Q: A phenylalanine in a loop marks this site on a Burkholderia carboxypeptidase regulator, the target of a 94-residue minibinder.

The target sequence is: MRQQAISRYLAAAALTFGIAGAAFAQSGLPDVQRQGNVSFVSGGVGQDESSAFQRNERRWPLALRFTGAGGEFLADVRVSVRDARGREVLAADARGPYMLVRLAPGRYTIRAAYNGNEQTRTVAVPAKGGAKVAFSWRMQ

The binder starts as: SPSVRVGGYTLRSLLNFGPGQRFAPRTARPLAKILLRMALESSDPREREEIRRALRELLRDQPDSPAVEAAREFLRTGSPRDARRAIEALEREL

Folding the sequences together gives this model.
């Protein structure tokens, strides 16, 4: 309860909680979003949210991580995921150093841009899921 | 009802930076501005102290700049004037 001192910012927290109550709704992840047939979630700012992403990475088909070369957390990485036919199946900005993506097994080309610097990776997402890709940028 | 958010972040995220969380300057500065605005709006000394603690953790490993210096001066003084100066400096760098 150490954050009770900011009670006026917390006053409206109660009502949405009553609909689902499932363990996934209380995973600590931000809300999952959709683009077509792809679901994704990004975040990891703050210790609780970062821990939630770390706990959930292996449960998703594709996990992306965005850091500086010294391990600094990044946000606002522009992400584009293209399938093997070259179709863009996801275009989103990362809200923190983590992005989890639910998509079909297959080969994908991932472009990630931070501060105008773009990197490209090709990844195979296996039927079992659990593909991980880390992007790192030199700071300054 | 959605989670309580400030500047697109949950309050819990903004007030709970761990010692091991280092942020790139382009990521830290918008967060610092949000925290400074929260400090200006709070009338509760306990709230202000939690906000200052979060800001101190966010800035611990940030490279020097006029905006970071101004934010650290606010952390030293607690002055609303220093908070406003820090926000202005951050806006010039963002």
């Amino acid at each position: 309860m150490r954050q009770q001192a900011i009670s006026r910012y917390l006053a409206a927290a109660a009502l949405t909680f009553g609909i689902a109550g499932a363990a996934f709704a209380q995973s600590g992840l931000p809300d999952v979003q959709r683009q077509g047939n792809v679901s994704f979630v990004s975040g990891g700012v703050g210790q609780d949210e970062s821990s939630a992403f770390q706990r959930n990475e292996r449960r998703w088909p594709l996990a992306l991580r965005f850091t500086g070369a010294g391990g600094e957390f990044l946000a606002d990485v522009r992400v584009s995921v293209r399938d093997a036919r070259g179709r863009e199946v996801l275009a989103a900005d990362a809200r923190g150093p983590y992005m989890l993506v639910r998509l079909a097994p297959g080969r994908y080309t991932i472009r990630a841009a931070y501060n105008g610097n773009e990197q490209t990776r090709t990844v195979a997402v296996p039927a079992k899921g659990g593909a991980k890709v880390a992007f790192s940028w030199r700071m300054q | 009802s959605p989670s309580v958010r400030v500047g697109g972040y949950t309050l819990r995220s903004l007030l709970n930076f761990g010692p091991g969380q280092r942020f790139a300057p382009r990521t830290a500065r918008p967060l610092a501005k949000i925290l400074l605005r929260m400090a200006l709006e709070s009338s509760d000394p306990r709230e202000r102290e939690e906000i200052r603690r979060a800001l101190r953790e966010l800035l611990r490993d940030q490279p020097d700049s006029p905006a970071v210096e101004a934010a650290r001066e606010f952390l030293r003084t607690g002055s609303p004037r220093d908070a406003r100066r820090a926000i202005e400096a951050l806006e010039r760098e963002l």

How do they meet?

A: A binder loop runs past the target's V45, Q47 and D48 and forms backbone hydrogen bonds with that phenylalanine, F73. The binder's first helix then meets target L74, A75, Y114 and N115. All structures and binding effects here come from computer models, not measurements. Each round mutates the reference, the best binder so far.

Q: Would N16R/Q21P/P30F make the binder better?

A: Probably, yes, and by a wide predicted margin. R16 turns the asparagine's hydrogen bond with target D48 into a salt bridge. P21 stays against target F73 but gives up the glutamine's bonds to the backbone of target G46 and Q47. F30 rests on target D76, where proline had no lasting contact. The binder shifts, and its R26 also pairs with D76. Complementary charges plausibly help, though no single mutation can take the credit. This becomes the reference.

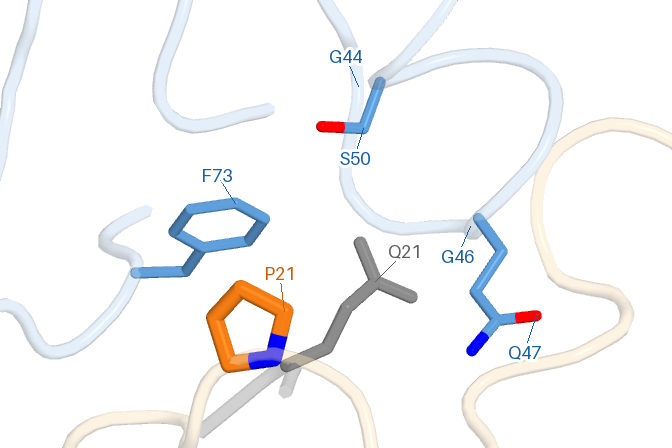
Q21P near target G46, Q47 and F73, with the old side chain gray, the new one orange and target residues blue. These views use one predicted model apiece and draw its polar contacts as dashes; only those that persist from model to model count as bonds in the text.

Q: Does binding get worse or better with R26K/T27I?

A: Much worse, most likely, and the model cannot place the binder reliably. In the reference, R26 pairs with target D76 and lies against Y114 and N115, while T27 hydrogen-bonds to target Y114 and the A75 backbone. Lysine keeps the charge without arginine's flat, bond-rich tip, and isoleucine has no hydroxyl. Either loss could matter.

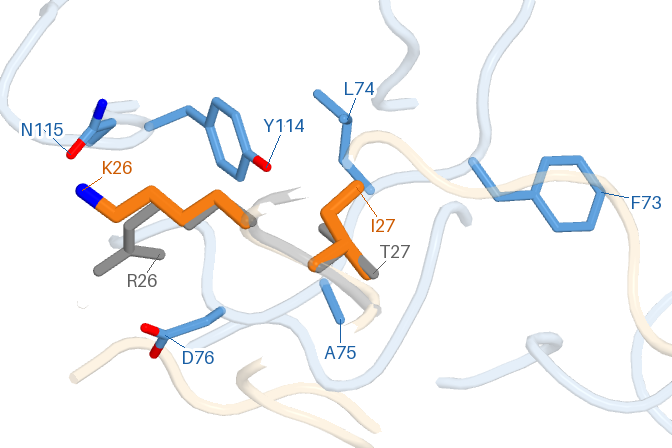
R26K/T27I overlaid on the earlier pose, beside target A75, D76, Y114 and N115.

Q: Does F17L/P19E leave affinity intact?

A: Predicted affinity actually increases. L17 covers target V45 as phenylalanine did, and E19, like the proline, only grazes target Q47. The backbone bond to Q47 passes from binder R16 to L15, and R26 loses its hydrogen bond to target N115. The loop may settle more comfortably, but the contacts do not clearly explain the gain. Both mutations join the reference.

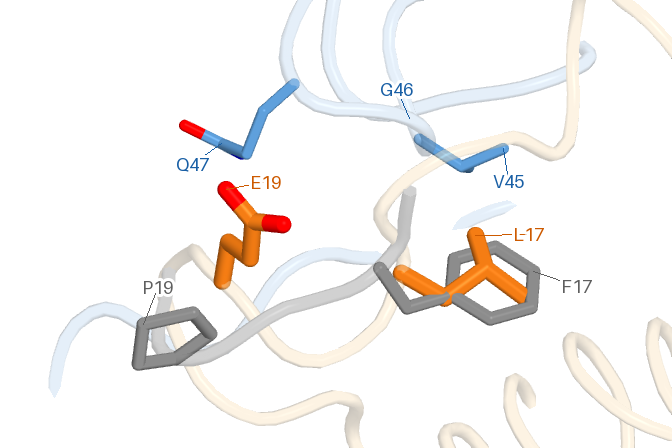
F17L/P19E beside target V45, G46 and Q47.

Q: Y9W/R26Q/L31I: keep or toss?

A: Toss; predicted binding worsens sharply, with no dependable placement. Binder Y9 had lain against target R95 and bonded to its backbone, and L31 had touched target V45. Tryptophan lacks tyrosine's hydroxyl, isoleucine reshapes the hydrophobic contact, and neutral Q26 cannot form the salt bridge to target D76. Their shares cannot be separated.

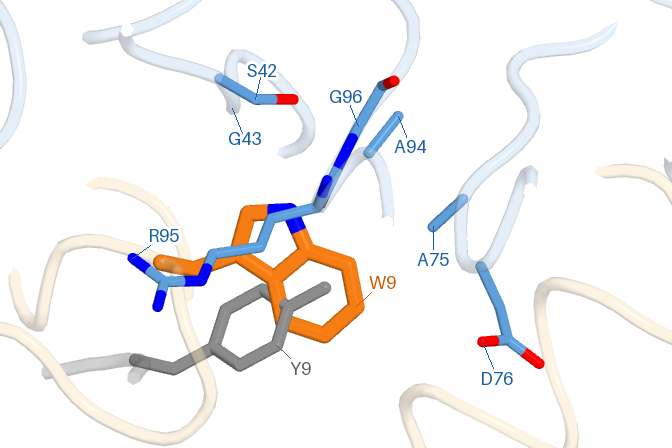
Y9W overlaid on the earlier pose, near target A94, R95 and G96.

Q: Would R16Q/F23Q improve the binder?

A: Probably not; it looks worse. Q16 hydrogen-bonds to target Q47 and D48, but the salt bridge is gone. F23 had nestled against target V45 and F73, whereas Q23 only brushes E72 and F73. Binder L15 also loses its backbone bond. The new polar contacts apparently cannot repay the lost charge pairing and hydrophobic cover.

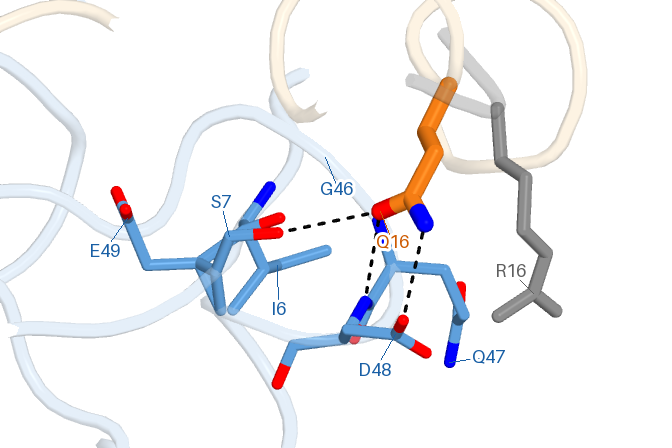
R16Q beside target G46, Q47, D48 and E49.

Q: Which way does binding move with G7V/Y9D/R22N?

A: Far down, most likely; the model finds no convincing arrangement. Binder G7 had skimmed target R95, and valine would restrict the loop there. D9 offers R95 an opposite charge but removes the ring that lay against it. R22 had bonded to target F73 through its backbone, which asparagine could also do, so that mutation's role is unclear.

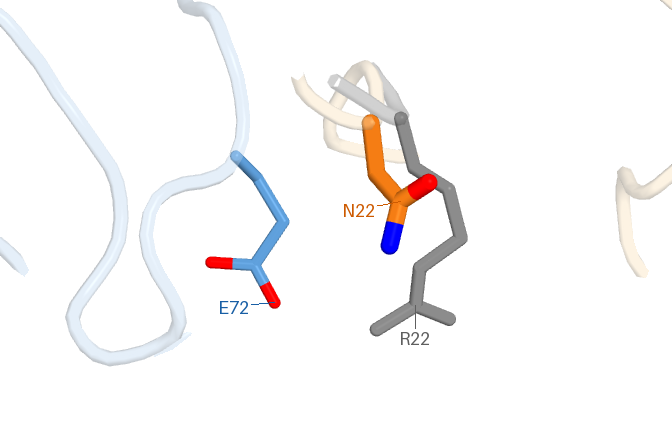
R22N overlaid on the earlier pose, near target E72.

Q: Does affinity hold with R26Y/F30Q?

A: No, predicted affinity drops steeply. Y26 still lies against target Y114 and N115 but has no charge for D76. Q30 hardly reaches D76, where phenylalanine had covered both it and target A75. The binder shifts, losing the bonds from Y9 to target R95 and from L15 to Q47. Loosening the helix near D76 may unsettle the loop too.

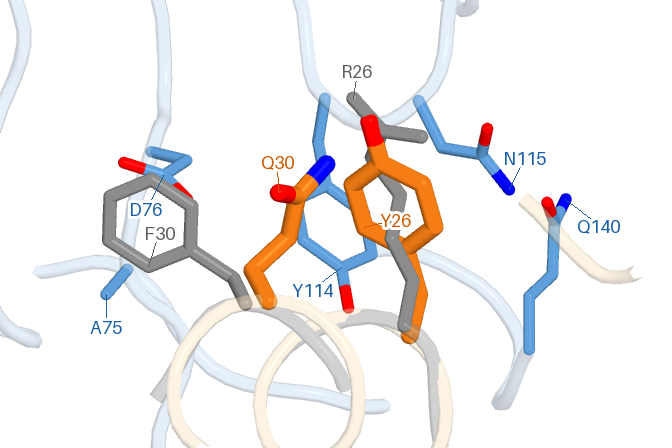
R26Y/F30Q beside target A75, D76, Y114 and N115.

Q: Keep or toss Y9W/A24V?

A: Toss; binding is predicted to worsen. W9 stays against target R95 but loses tyrosine's hydrogen bond to its backbone. V24 retains alanine's backbone bond with target F73 and contact with M139, and also reaches L74 and Y114. The lost bond or crowding by valine could outweigh that extra contact.

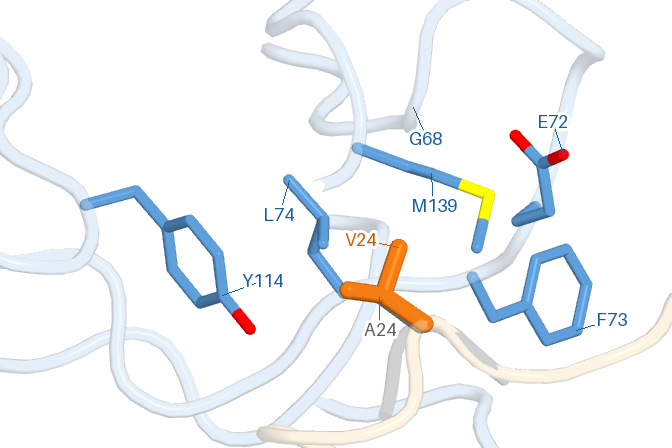
A24V among target F73, L74, Y114 and M139.

Q: Would R16E/L17R/R26I make a better binder?

A: Probably not; it looks far worse, and no trustworthy complex emerges. E16 would put a negative charge beside target D48, R17 replaces a hydrophobic partner of target V45 with a charged one, and I26 cannot pair with target D76. Each is a plausible liability.

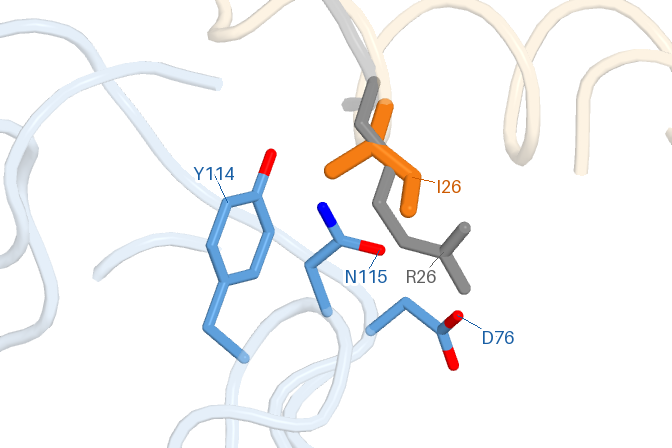
R26I overlaid on the earlier pose, near target D76, Y114 and N115.

Q: Is binding worse or better with L15I/E19G/L31M?

A: Worse, most likely. I15 loses leucine's backbone bond with target Q47, although binder R16 and G18 pick up bonds to that residue. G19 remains marginal to the interface, and M31 touches target V45 as leucine did. Branching near the backbone or glycine's flexibility might cost something, but the contacts give no clear cause.

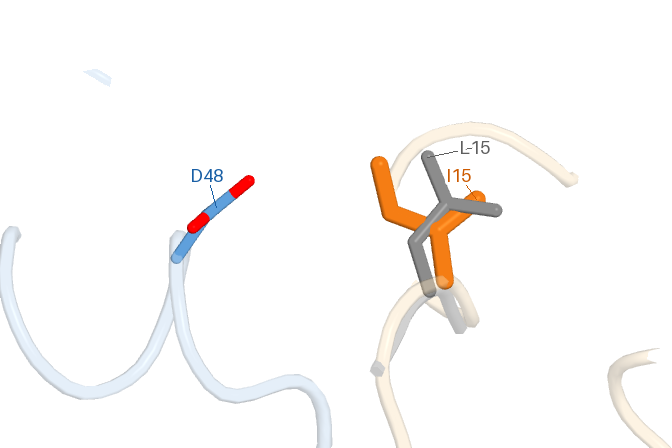
L15I near target D48.

Q: Does F23L/R26S preserve affinity?

A: No, predicted affinity drops. L23 keeps contact with target V45 but loses F73, suggesting that leucine is too small to span them. S26 hydrogen-bonds to target Y114 and N115, yet lacks the charge and reach that let arginine pair with D76.

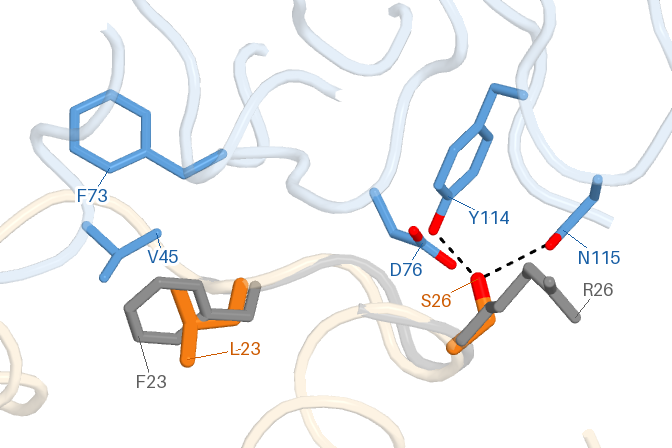
F23L/R26S with target V45, F73, D76, Y114 and N115.

Q: R16T/A24I/P25M: keep or toss?

A: Toss; modelled binding is much weaker. T16 bonds to the target Q47 backbone but has no salt bridge to D48. I24 touches target L74, losing alanine's backbone bond with F73 and contact with M139. Position 25 makes no lasting contact before or after. The binder shifts and R26 parts from target D76, perhaps because bulk at 24 pushes the chain away.

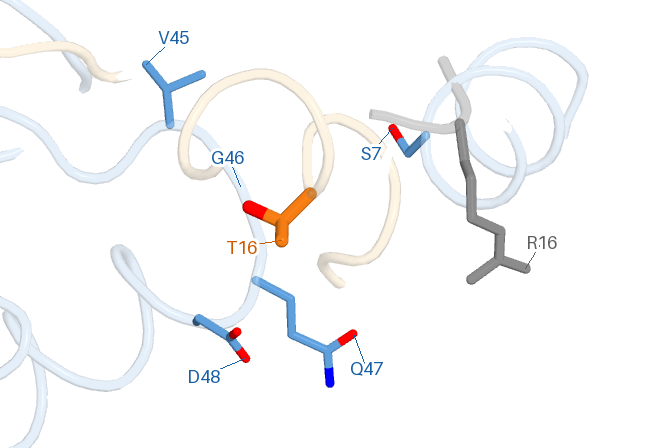
R16T with the old binder overlaid on the new pose, near target G46, Q47 and D48.

Q: Would R5N/F23W/P25I help?

A: Probably not; it looks much worse. N5 loses arginine's glancing contact with target D31, and I25, like proline, has no steady partner. W23 retains target V45 and F73 and extends to P97, but the binder shifts, loosening L15 and R16 from target Q47 and D48. The larger ring may act as a wedge, or proline may have been shaping the start of the helix.

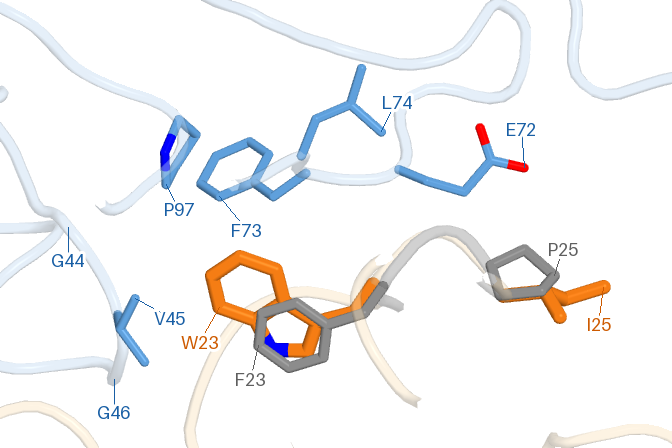
F23W/P25I with target V45, F73, L74 and P97.

Q: Does F23L/F30D weaken or strengthen binding?

A: It most likely weakens it greatly, leaving the binder's position uncertain. Leucine again replaces the ring between target V45 and F73. D30 removes the ring covering target A75 and D76 and would bring a like charge near D76. F23L fared less badly alongside R26S, which hints that this repulsion is costly.

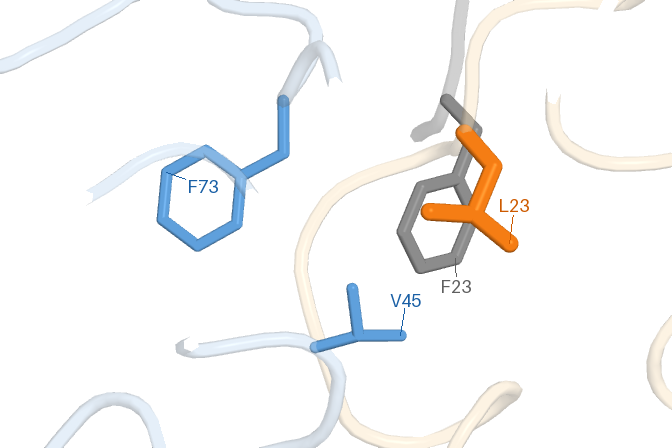
F23L beside target V45 and F73.

Q: Is affinity intact with L15P/L17F?

A: No, predicted affinity falls a long way. P15 touches target V45 but loses the backbone bond with Q47, possibly because proline has no amide hydrogen and constrains the loop. F17 fails to hold leucine's contact with V45, and binder R16 sits less closely against target Q47 and D48. Phenylalanine reached V45 in an earlier reference, so its fit seems to depend on its neighbors.

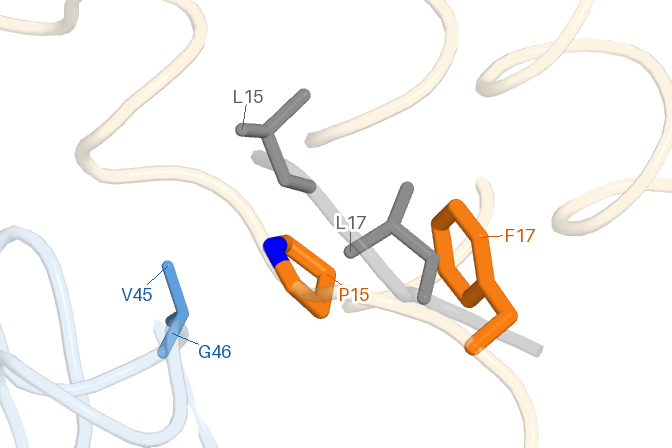
L15P/L17F with the old binder overlaid on the new pose, near target V45 and G46.

Q: Keep or toss R16N/P21E?

A: Toss; predicted binding worsens. N16 makes a backbone bond with target Q47 but gives up the salt bridge to D48. E21 touches target F73 as proline did, though with less rigidity and an added negative charge. Binder R26 regains its hydrogen bond to target N115, apparently too little to compensate.

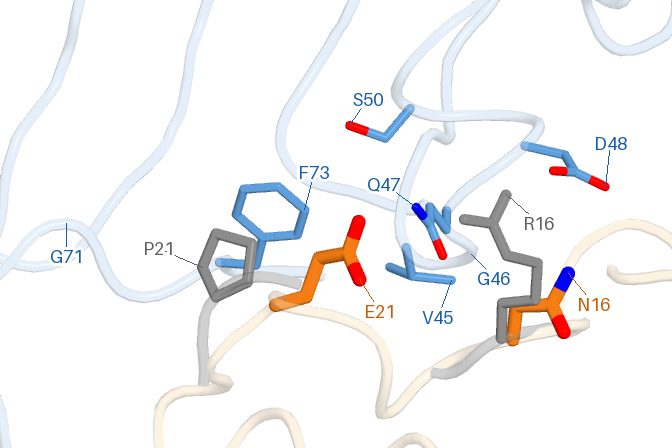
R16N/P21E with target Q47, D48 and F73.

Q: Which design comes out best?

A: The reference from round three, carrying N16R/F17L/P19E/Q21P/P30F. It is predicted to bind far better than the start, with a confidently modelled interface.

Its sequence is: SPSVRVGGYTLRSLLRLGEGPRFAPRTARFLAKILLRMALESSDPREREEIRRALRELLRDQPDSPAVEAAREFLRTGSPRDARRAIEALEREL

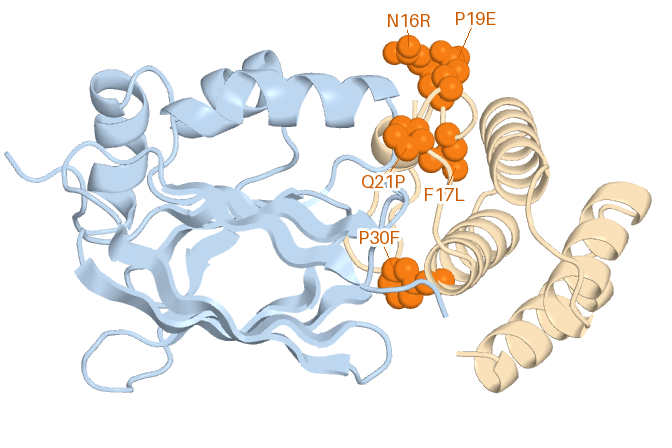
The final complex, with the target pale blue, the binder pale orange and side chains that differ from the start as orange spheres.

Q: What does this target want from a binder?

A: Mutations always come in groups here, so preferences at single positions are inferences. The predictions favor arginines at binder positions 16 and 26, paired with target D48 and D76. They favor phenylalanine at 23, spanning target V45 and F73, and at 30, covering A75 and D76. Leucines at 17 and 31 suit V45, and proline at 21 suits F73.

For hydrogen bonds, they favor binder Y9 at target R95, T27 at A75 and Y114, and a loop whose backbone meets Q47 through L15 and F73 through R22 and a small A24.

They disfavor replacing either arginine, even with a residue that hydrogen-bonds, and placing acids beside the target's aspartates. Shrinking or enlarging the ring at 23, adding bulk at 24, and putting proline or isoleucine at 15 also accompany weaker predicted binding.